Side chains at the interface between a minibinder and phosphohistidine phosphatase

The surface we are looking at belongs to the metazoan 14 kDa phosphohistidine phosphatase. It spans part of a helix, several strands and nearby loops, and it mixes aromatic and aliphatic side chains with charged groups and exposed backbone. A 69-residue minibinder covers it with its first and third helices.

The target sequence: MAGAALSRVPAVQIDGDGVFKYVLLRVRGPGAPAKDVVRGHAWAEYHADLLERTAEELARHGLSCECLGGGRLSHRPEERKIHVYGYSVGFGRADHAVTTEKLKAEYPDYEITWADEGY

The starting binder: SSPDDQEEVLELQILRALLAKFTPEQTVAYLRRQLEATRNDGKLSGQVKRILLILETYKIRQAQAEAQQ

The two are predicted to dock like this:
């Protein structure tokens, strides 16, 4: 049951436009390897807000997660561009190269770039 | 930096001060009591909750680092 739930967890859920905080999360459940996912939304005042909301949603399905760090996304859909940068003061910088590869899978016709600089 | 970053810096400073004086287990117990005590103040309870989430994340990372030795 939790293994099937893990397969239904989207790899990427981000706002369709704008500049917002993101976190890279490792989701765990029984019977399957961990799955790393990207979550980013403008409603999150803090990186912890993304972690808390996602952890609560996952717990309803018997899943847990850990924060691997965060940053920001700049999503410009009119130009088909995403830029991944910055860090979370509390949770540290996510591996933006990992985030970028997941974004490329979801947005295959986008120009997606990343940098360790910024906040 | 943004005002949100400044609050996170303060929250980290509070966590470090607690860990300088208490064990991680004692710190979790203290923070959970403060979470309940502040349940009617959304801003304060939010701060306590964020500190607890950061501590929990660091405990997981420490356990993973030790398992890899």
């Amino acid at each position: 049951m939790a293994g099937a739930a893990l397969s239904r967890v989207p790899a990427v859920q981000i706002d369709g436009d704008g500049v917002f905080k993101y976190v890279l999360l490792r989701v765990r459940g029984p019977g399957a390897p961990a799955k790393d996912v990207v979550r980013g939304h403008a409603w999150a005042e803090y990186h912890a807000d993304l972690l808390e909301r996602t952890a609560e949603e996952l717990a309803r399905h018997g899943l847990s997660c850990e924060c691997l760090g965060g940053g920001r996304l700049s999503h410009r859909p009119e130009e088909r561009k995403i830029h991944v940068y910055g860090y979370s003061v509390g949770f540290g910088r996510a591996d933006h190269a990992v985030t970028t590869e997941k974004l490329k899978a979801e947005y295959p016709d986008y120009e997606i770039t990343w940098a360790d600089e910024g906040y | 930096s943004s005002p949100d970053d400044q609050e996170e810096v303060l929250e980290l400073q509070i966590l470090r001060a607690l860990l300088a004086k208490f064990t991680p287990e004692q710190t979790v117990a203290y923070l959970r009591r403060q979470l309940e005590a502040t349940r009617n103040d959304g801003k304060l309870s939010g701060q306590v909750k964020r500190i607890l989430l950061i501590l929990e994340t660091y405990k997981i990372r420490q356990a993973q680092a030790e398992a890899q030795q």

Every structure and every effect on binding here is computed, and none is measured. Each candidate makes one substitution in the binder and is compared with the baseline, the best design so far.

1. With E8→Y, predicted affinity decreases sharply. E8, on the first helix, rests against target Y46 and V89, whereas the tyrosine variant has no reliably modelled binding position. The ring may be too bulky here, or the lost charge may matter.

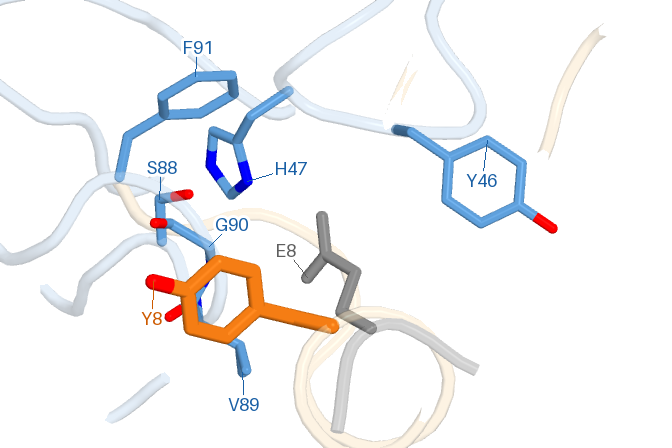
E8→Y is overlaid on the baseline pose near target Y46, H47 and V89, with the old side chain gray, the new one orange and the target blue. Each close-up shows one of several predicted models, with close polar atoms joined by dashes; a bond that most other predictions lack is treated as absent in the text.

2. I60→R is predicted to be harmless, with no real gain. On the third helix, I60 lies against target E66. Arginine keeps that contact and adds a hydrogen bond to the backbone of target C65, which apparently counts for little. The baseline keeps isoleucine.

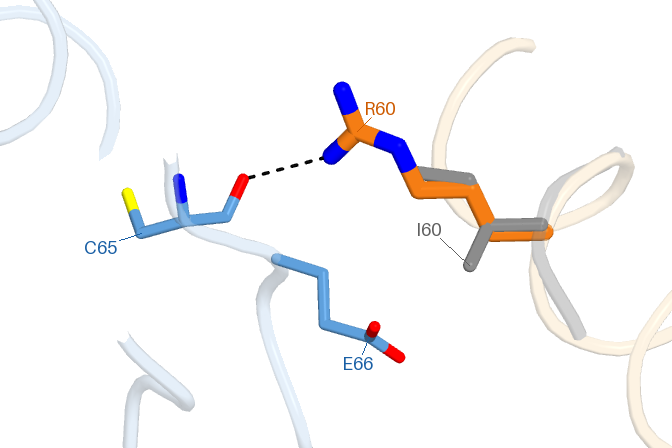
I60→R appears beside target C65 and E66.

3. K49→A is predicted to destabilize the complex greatly. K49, on the third helix, lies along target E52 and forms a salt bridge with it. Alanine has neither the reach nor the charge for this, which may be why the binder's placement becomes uncertain.

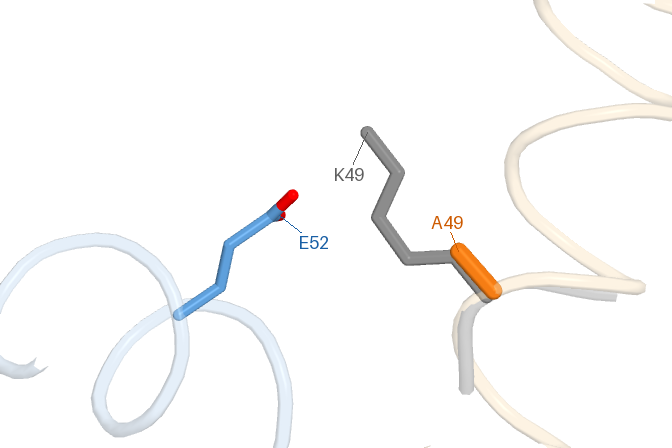
K49→A is overlaid on the baseline pose beside target E52.

4. L12→I is predicted to be very harmful. L12, on the first helix, only grazes target V89, yet its isomer leaves no dependable model of the complex. Isoleucine branches closer to the backbone, so it may crowd this target loop or suit the helix less well.

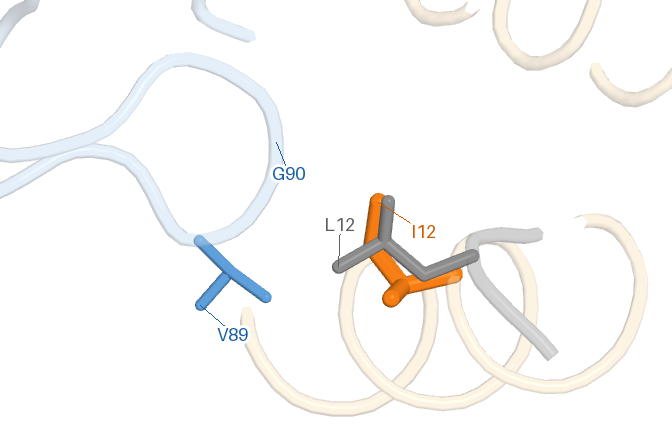
L12→I is shown with target V89 and G90.

5. For R50→I, predicted affinity decreases steeply. R50, on the third helix, leans on target Y46 and A48. The isoleucine variant cannot be placed with confidence, perhaps because a short, branched side chain cannot follow the same surface.

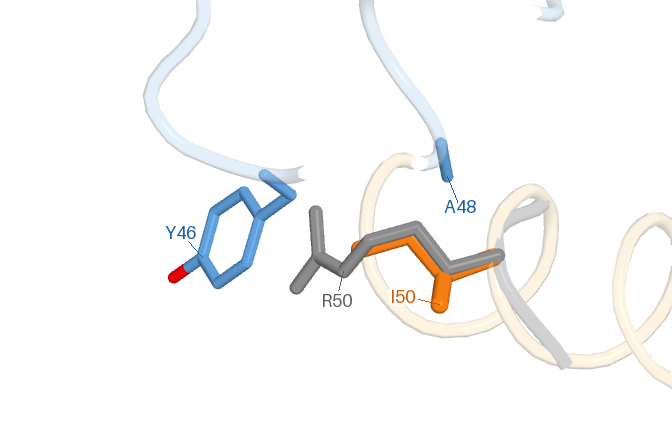
R50→I is overlaid on the baseline pose near target Y46 and A48.

6. I54→T is predicted to destabilize the complex severely. I54, on the third helix, covers target G90 and F91. Threonine is smaller and polar, probably a poor partner for this hydrophobic patch, and no trustworthy binding position emerges.

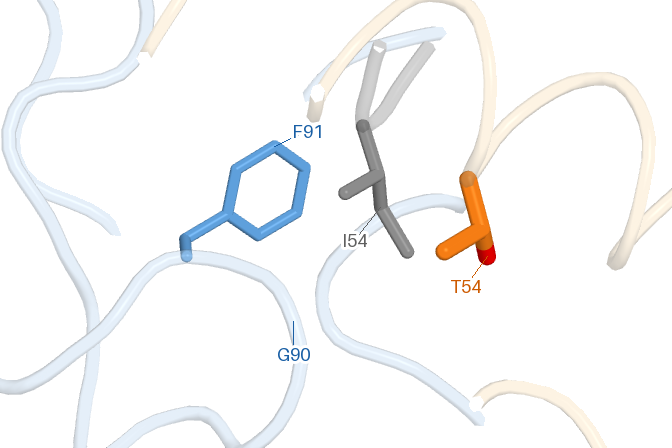
I54→T appears with target G90 and F91.

7. R50→E brings a large decrease in predicted affinity. Arginine's fit against target Y46 and A48 gives way to an uncertain complex. Glutamate both shortens the side chain and reverses its charge, and we cannot separate the two effects.

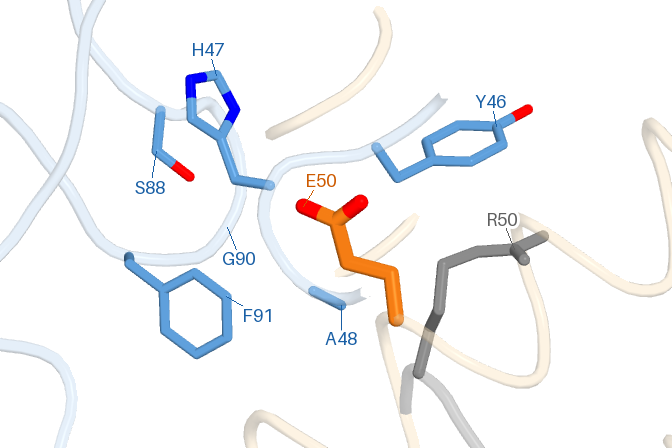
R50→E is shown among target Y46, H47, A48 and F91.

8. R50→F is predicted to be strongly harmful. An aromatic ring might seem a natural neighbor for target Y46, but the binder finds no convincing placement. A rigid ring seems unable to stand in for arginine's flexible chain and charged tip.

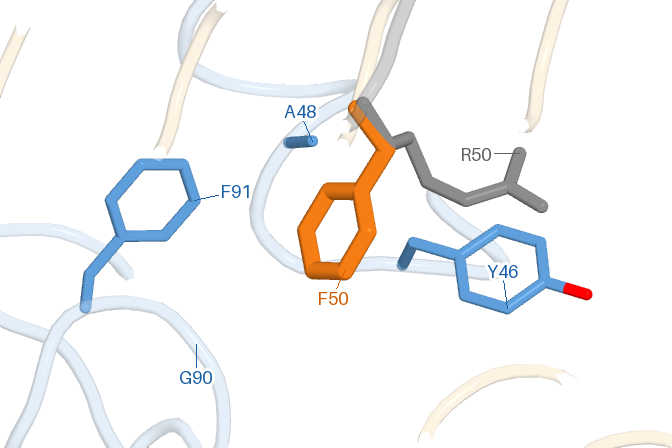
R50→F is overlaid on the baseline pose near target Y46, A48 and F91.

9. With K49→H, predicted affinity decreases, though less than with alanine. The binder's position is again unresolved. Histidine is shorter than lysine and mostly neutral, so it probably cannot maintain the salt bridge to target E52.

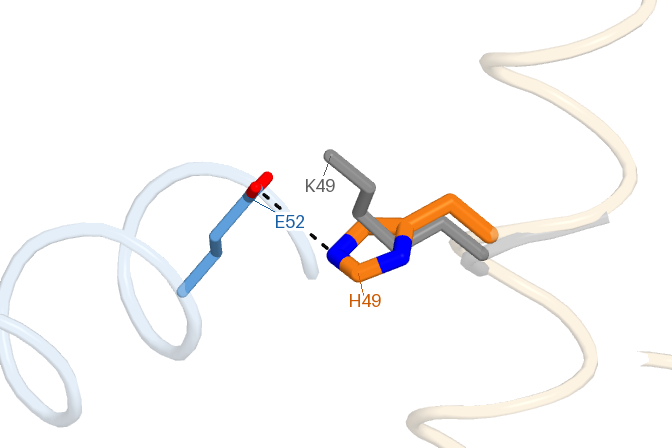
K49→H appears beside target E52.

10. R50→L is predicted to destabilize the complex greatly. Leucine suits a helix, yet it gives no reliable arrangement against target Y46 and A48. Taken together, the four replacements suggest that this position needs arginine's length, its positive charge, or both.

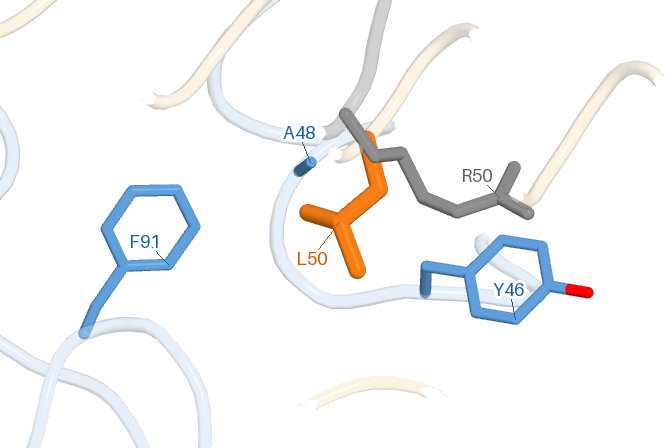
R50→L is shown with target Y46, A48 and F91.

11. Predicted affinity decreases sharply with Q64→F. Near the end of the third helix, Q64 hydrogen bonds to target E66. Phenylalanine offers a carboxylate no such bond, a plausible reason why the complex becomes poorly defined.

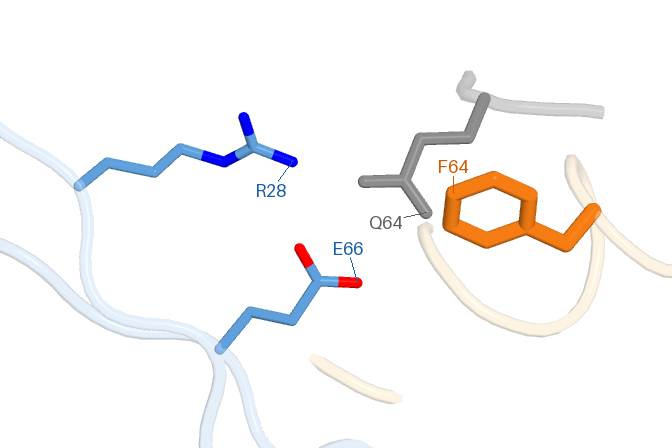
Q64→F is overlaid on the baseline pose near target R28 and E66.

12. D5→P is predicted to be very harmful. D5 sits early in the first helix, against target V89, and the proline variant has no secure placement. Proline removes a charge and constrains the backbone, and either could be responsible.

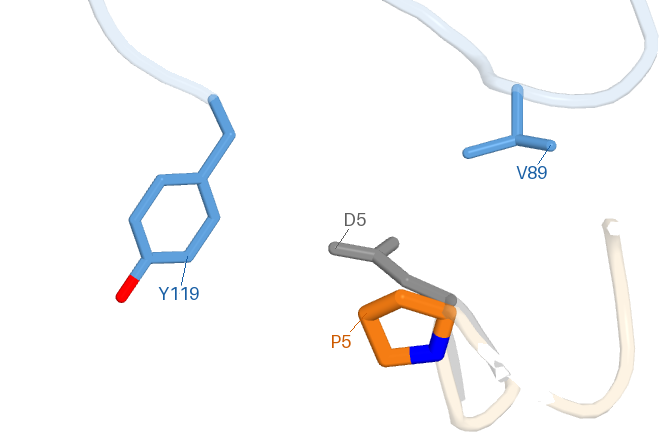
D5→P is overlaid on the baseline pose near target V89 and Y119.

13. Y58→S is predicted to destabilize the complex strongly. From the third helix, Y58 hydrogen bonds to the backbone of target G90. Serine keeps a hydroxyl but probably lacks the reach or bulk needed, and its contacts cannot be reliably modelled.

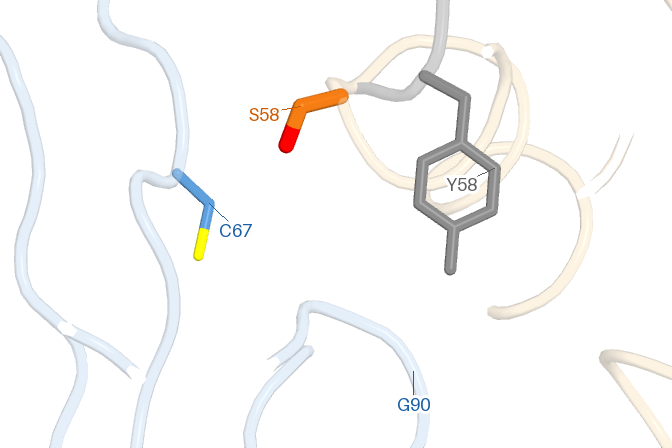
Y58→S is overlaid on the baseline pose near target C67 and G90.

14. With R61→P, predicted affinity decreases greatly. R61 hydrogen bonds to the backbone of target C67 and F91, linking a strand and a loop. Proline cannot donate these bonds and may kink the third helix, and the binder's position is left in doubt. Our baseline is still the starting design.

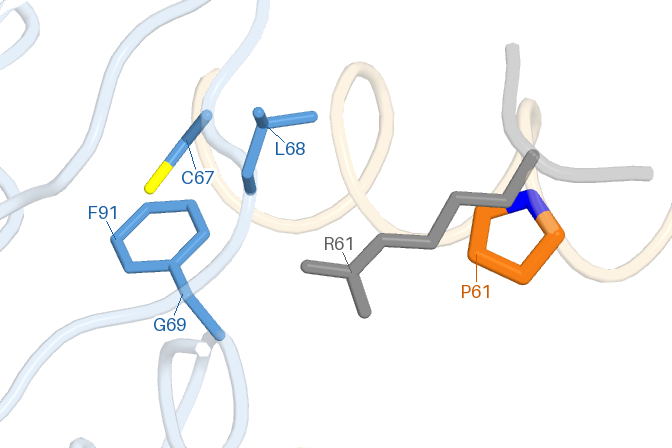
R61→P is overlaid on the baseline pose near target C67, L68, G69 and F91.

15. With D4→A, predicted affinity increases. D4, on the first helix, forms a salt bridge with target K21 but also sits near the like charge of target E45. Alanine instead nestles against target E45 and Y46. Binder D5 leaves target V89 to pair with target K21 and R72, while binder S1 meets target Y119. Relieving the repulsion probably lets this end of the helix settle better. This candidate becomes the baseline.

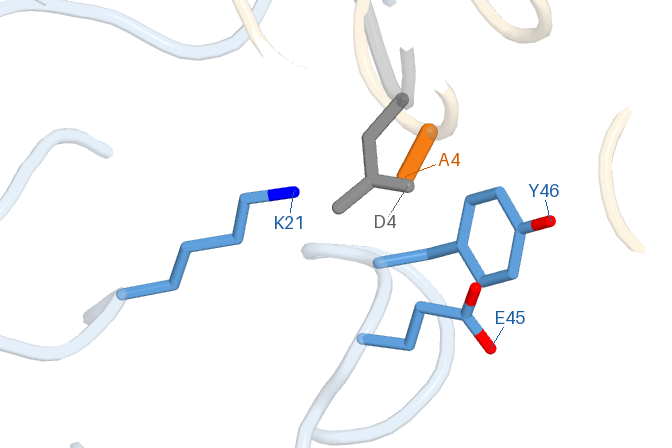
D4→A is shown with target K21, E45 and Y46.

16. T57→H is predicted to be harmful. T57, on the third helix, rests on target F91. Histidine keeps that contact and adds a hydrogen bond to the same residue's backbone, but binder R61 loses its bonds to target C67 and F91. The larger side chain seems to displace a more valuable neighbor, and threonine stays.

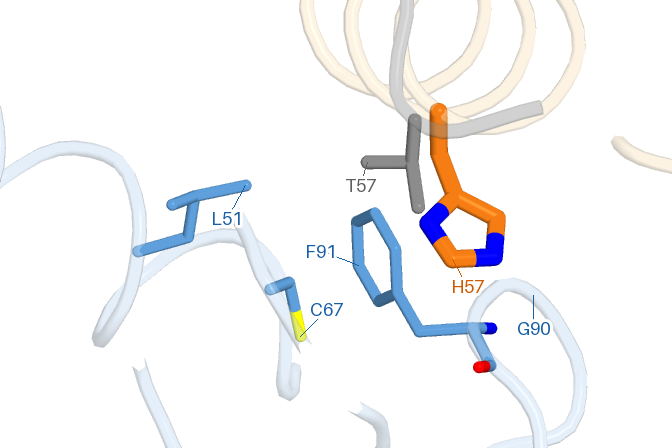
T57→H appears among target L51, C67, G90 and F91.

17. Q64→Y is predicted to destabilize the complex. The hydrogen bond to target E66 disappears, and tyrosine finds no lasting partner. Binder K49 gains close contact with target E52, but that does not compensate. As with phenylalanine, a ring seems a poor replacement for the flexible amide, and glutamine stays.

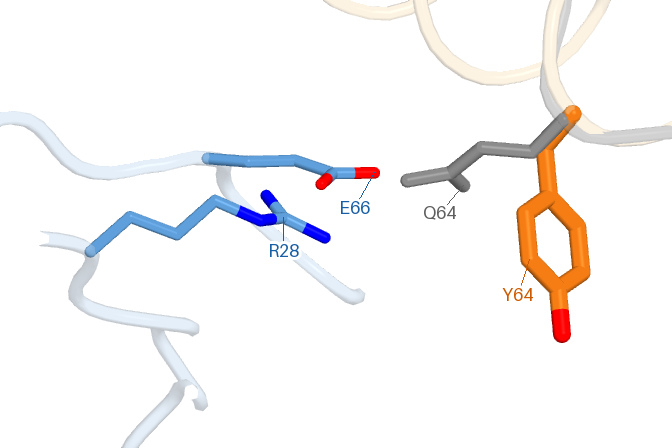
Q64→Y is shown with target R28 and E66.

18. L12→A is predicted to stabilize the complex greatly. Where leucine only brushes target V89, alanine sits against it. Binder E8 gains a salt bridge to target K21 and a hydrogen bond to target H47, although binder S1 leaves target Y119. The small side chain probably lets the first helix approach more closely, which would also fit the result with bulky isoleucine. The baseline now carries A4 and A12.

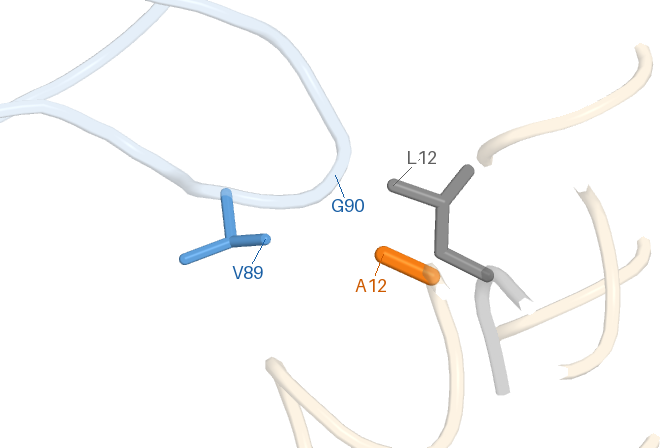
L12→A appears beside target V89 and G90.

19. L55→A is predicted to be helpful. Neither residue at this third-helix position makes a persistent contact with the target, so the contacts do not explain the gain. An adjustment in the binder's own packing is one possibility. The substitution is kept.

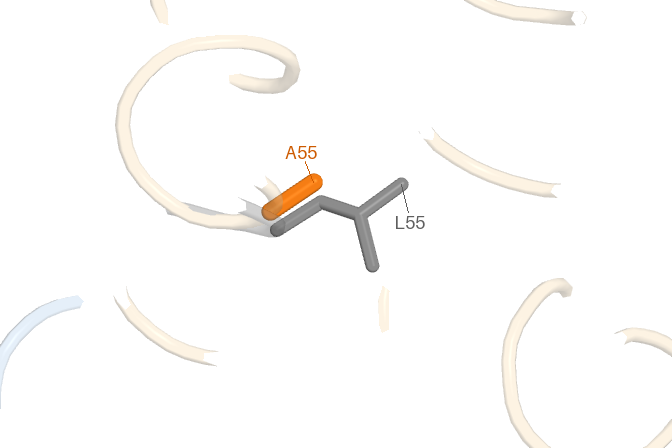
L55→A is shown with no target residue close enough to draw.

The best design overall is D4→A + L12→A + L55→A. Its interface is confidently modelled, and its predicted affinity is far above that of the start.

Its sequence: SSPADQEEVLEAQILRALLAKFTPEQTVAYLRRQLEATRNDGKLSGQVKRILLIAETYKIRQAQAEAQQ

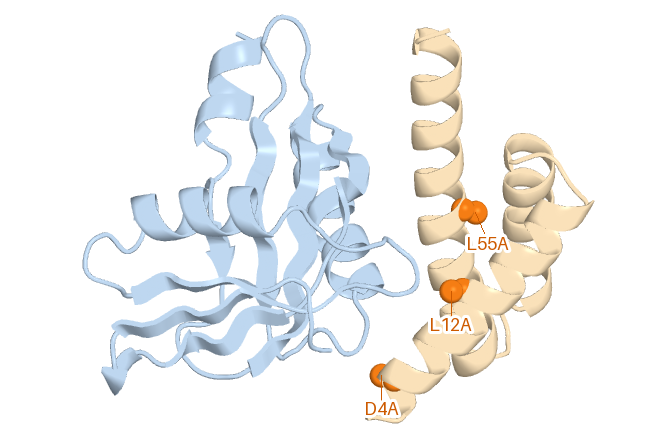
The whole final complex shows the target in pale blue, the binder in pale orange and the side chains that differ from the start as orange spheres.

So what does this target want from a binder? On the first helix, the predictions favor small side chains alongside well-placed acids. Alanine at position 4 fits against target E45 and Y46, and alanine at 12 against target V89. With these in place, binder D5 pairs with target K21 and R72, and binder E8 with target K21 and H47. Binder E7 hydrogen bonds to target Y46, though no candidate tests it.

On the third helix, the predictions favor long, positive side chains at 49, for target E52, and at 50, for target Y46 and A48. They favor hydrophobic I54 and compact T57 over target F91, with room for binder R61 to reach the target backbone, and glutamine at 64 for target E66. Position 60 accepts isoleucine or arginine, and position 55 does better with alanine than leucine. Tyrosine is preferred to serine at 58 in the starting design, although its hydrogen bond is not among the final contacts.

The predictions argue against an acid next to target E45, bulk at binder positions 12 and 57, aromatic rings at 8, 50 and 64, a small polar residue at 54, and proline at 5 or 61. They also caution that a new hydrogen bond is worth judging only together with what its neighbors lose.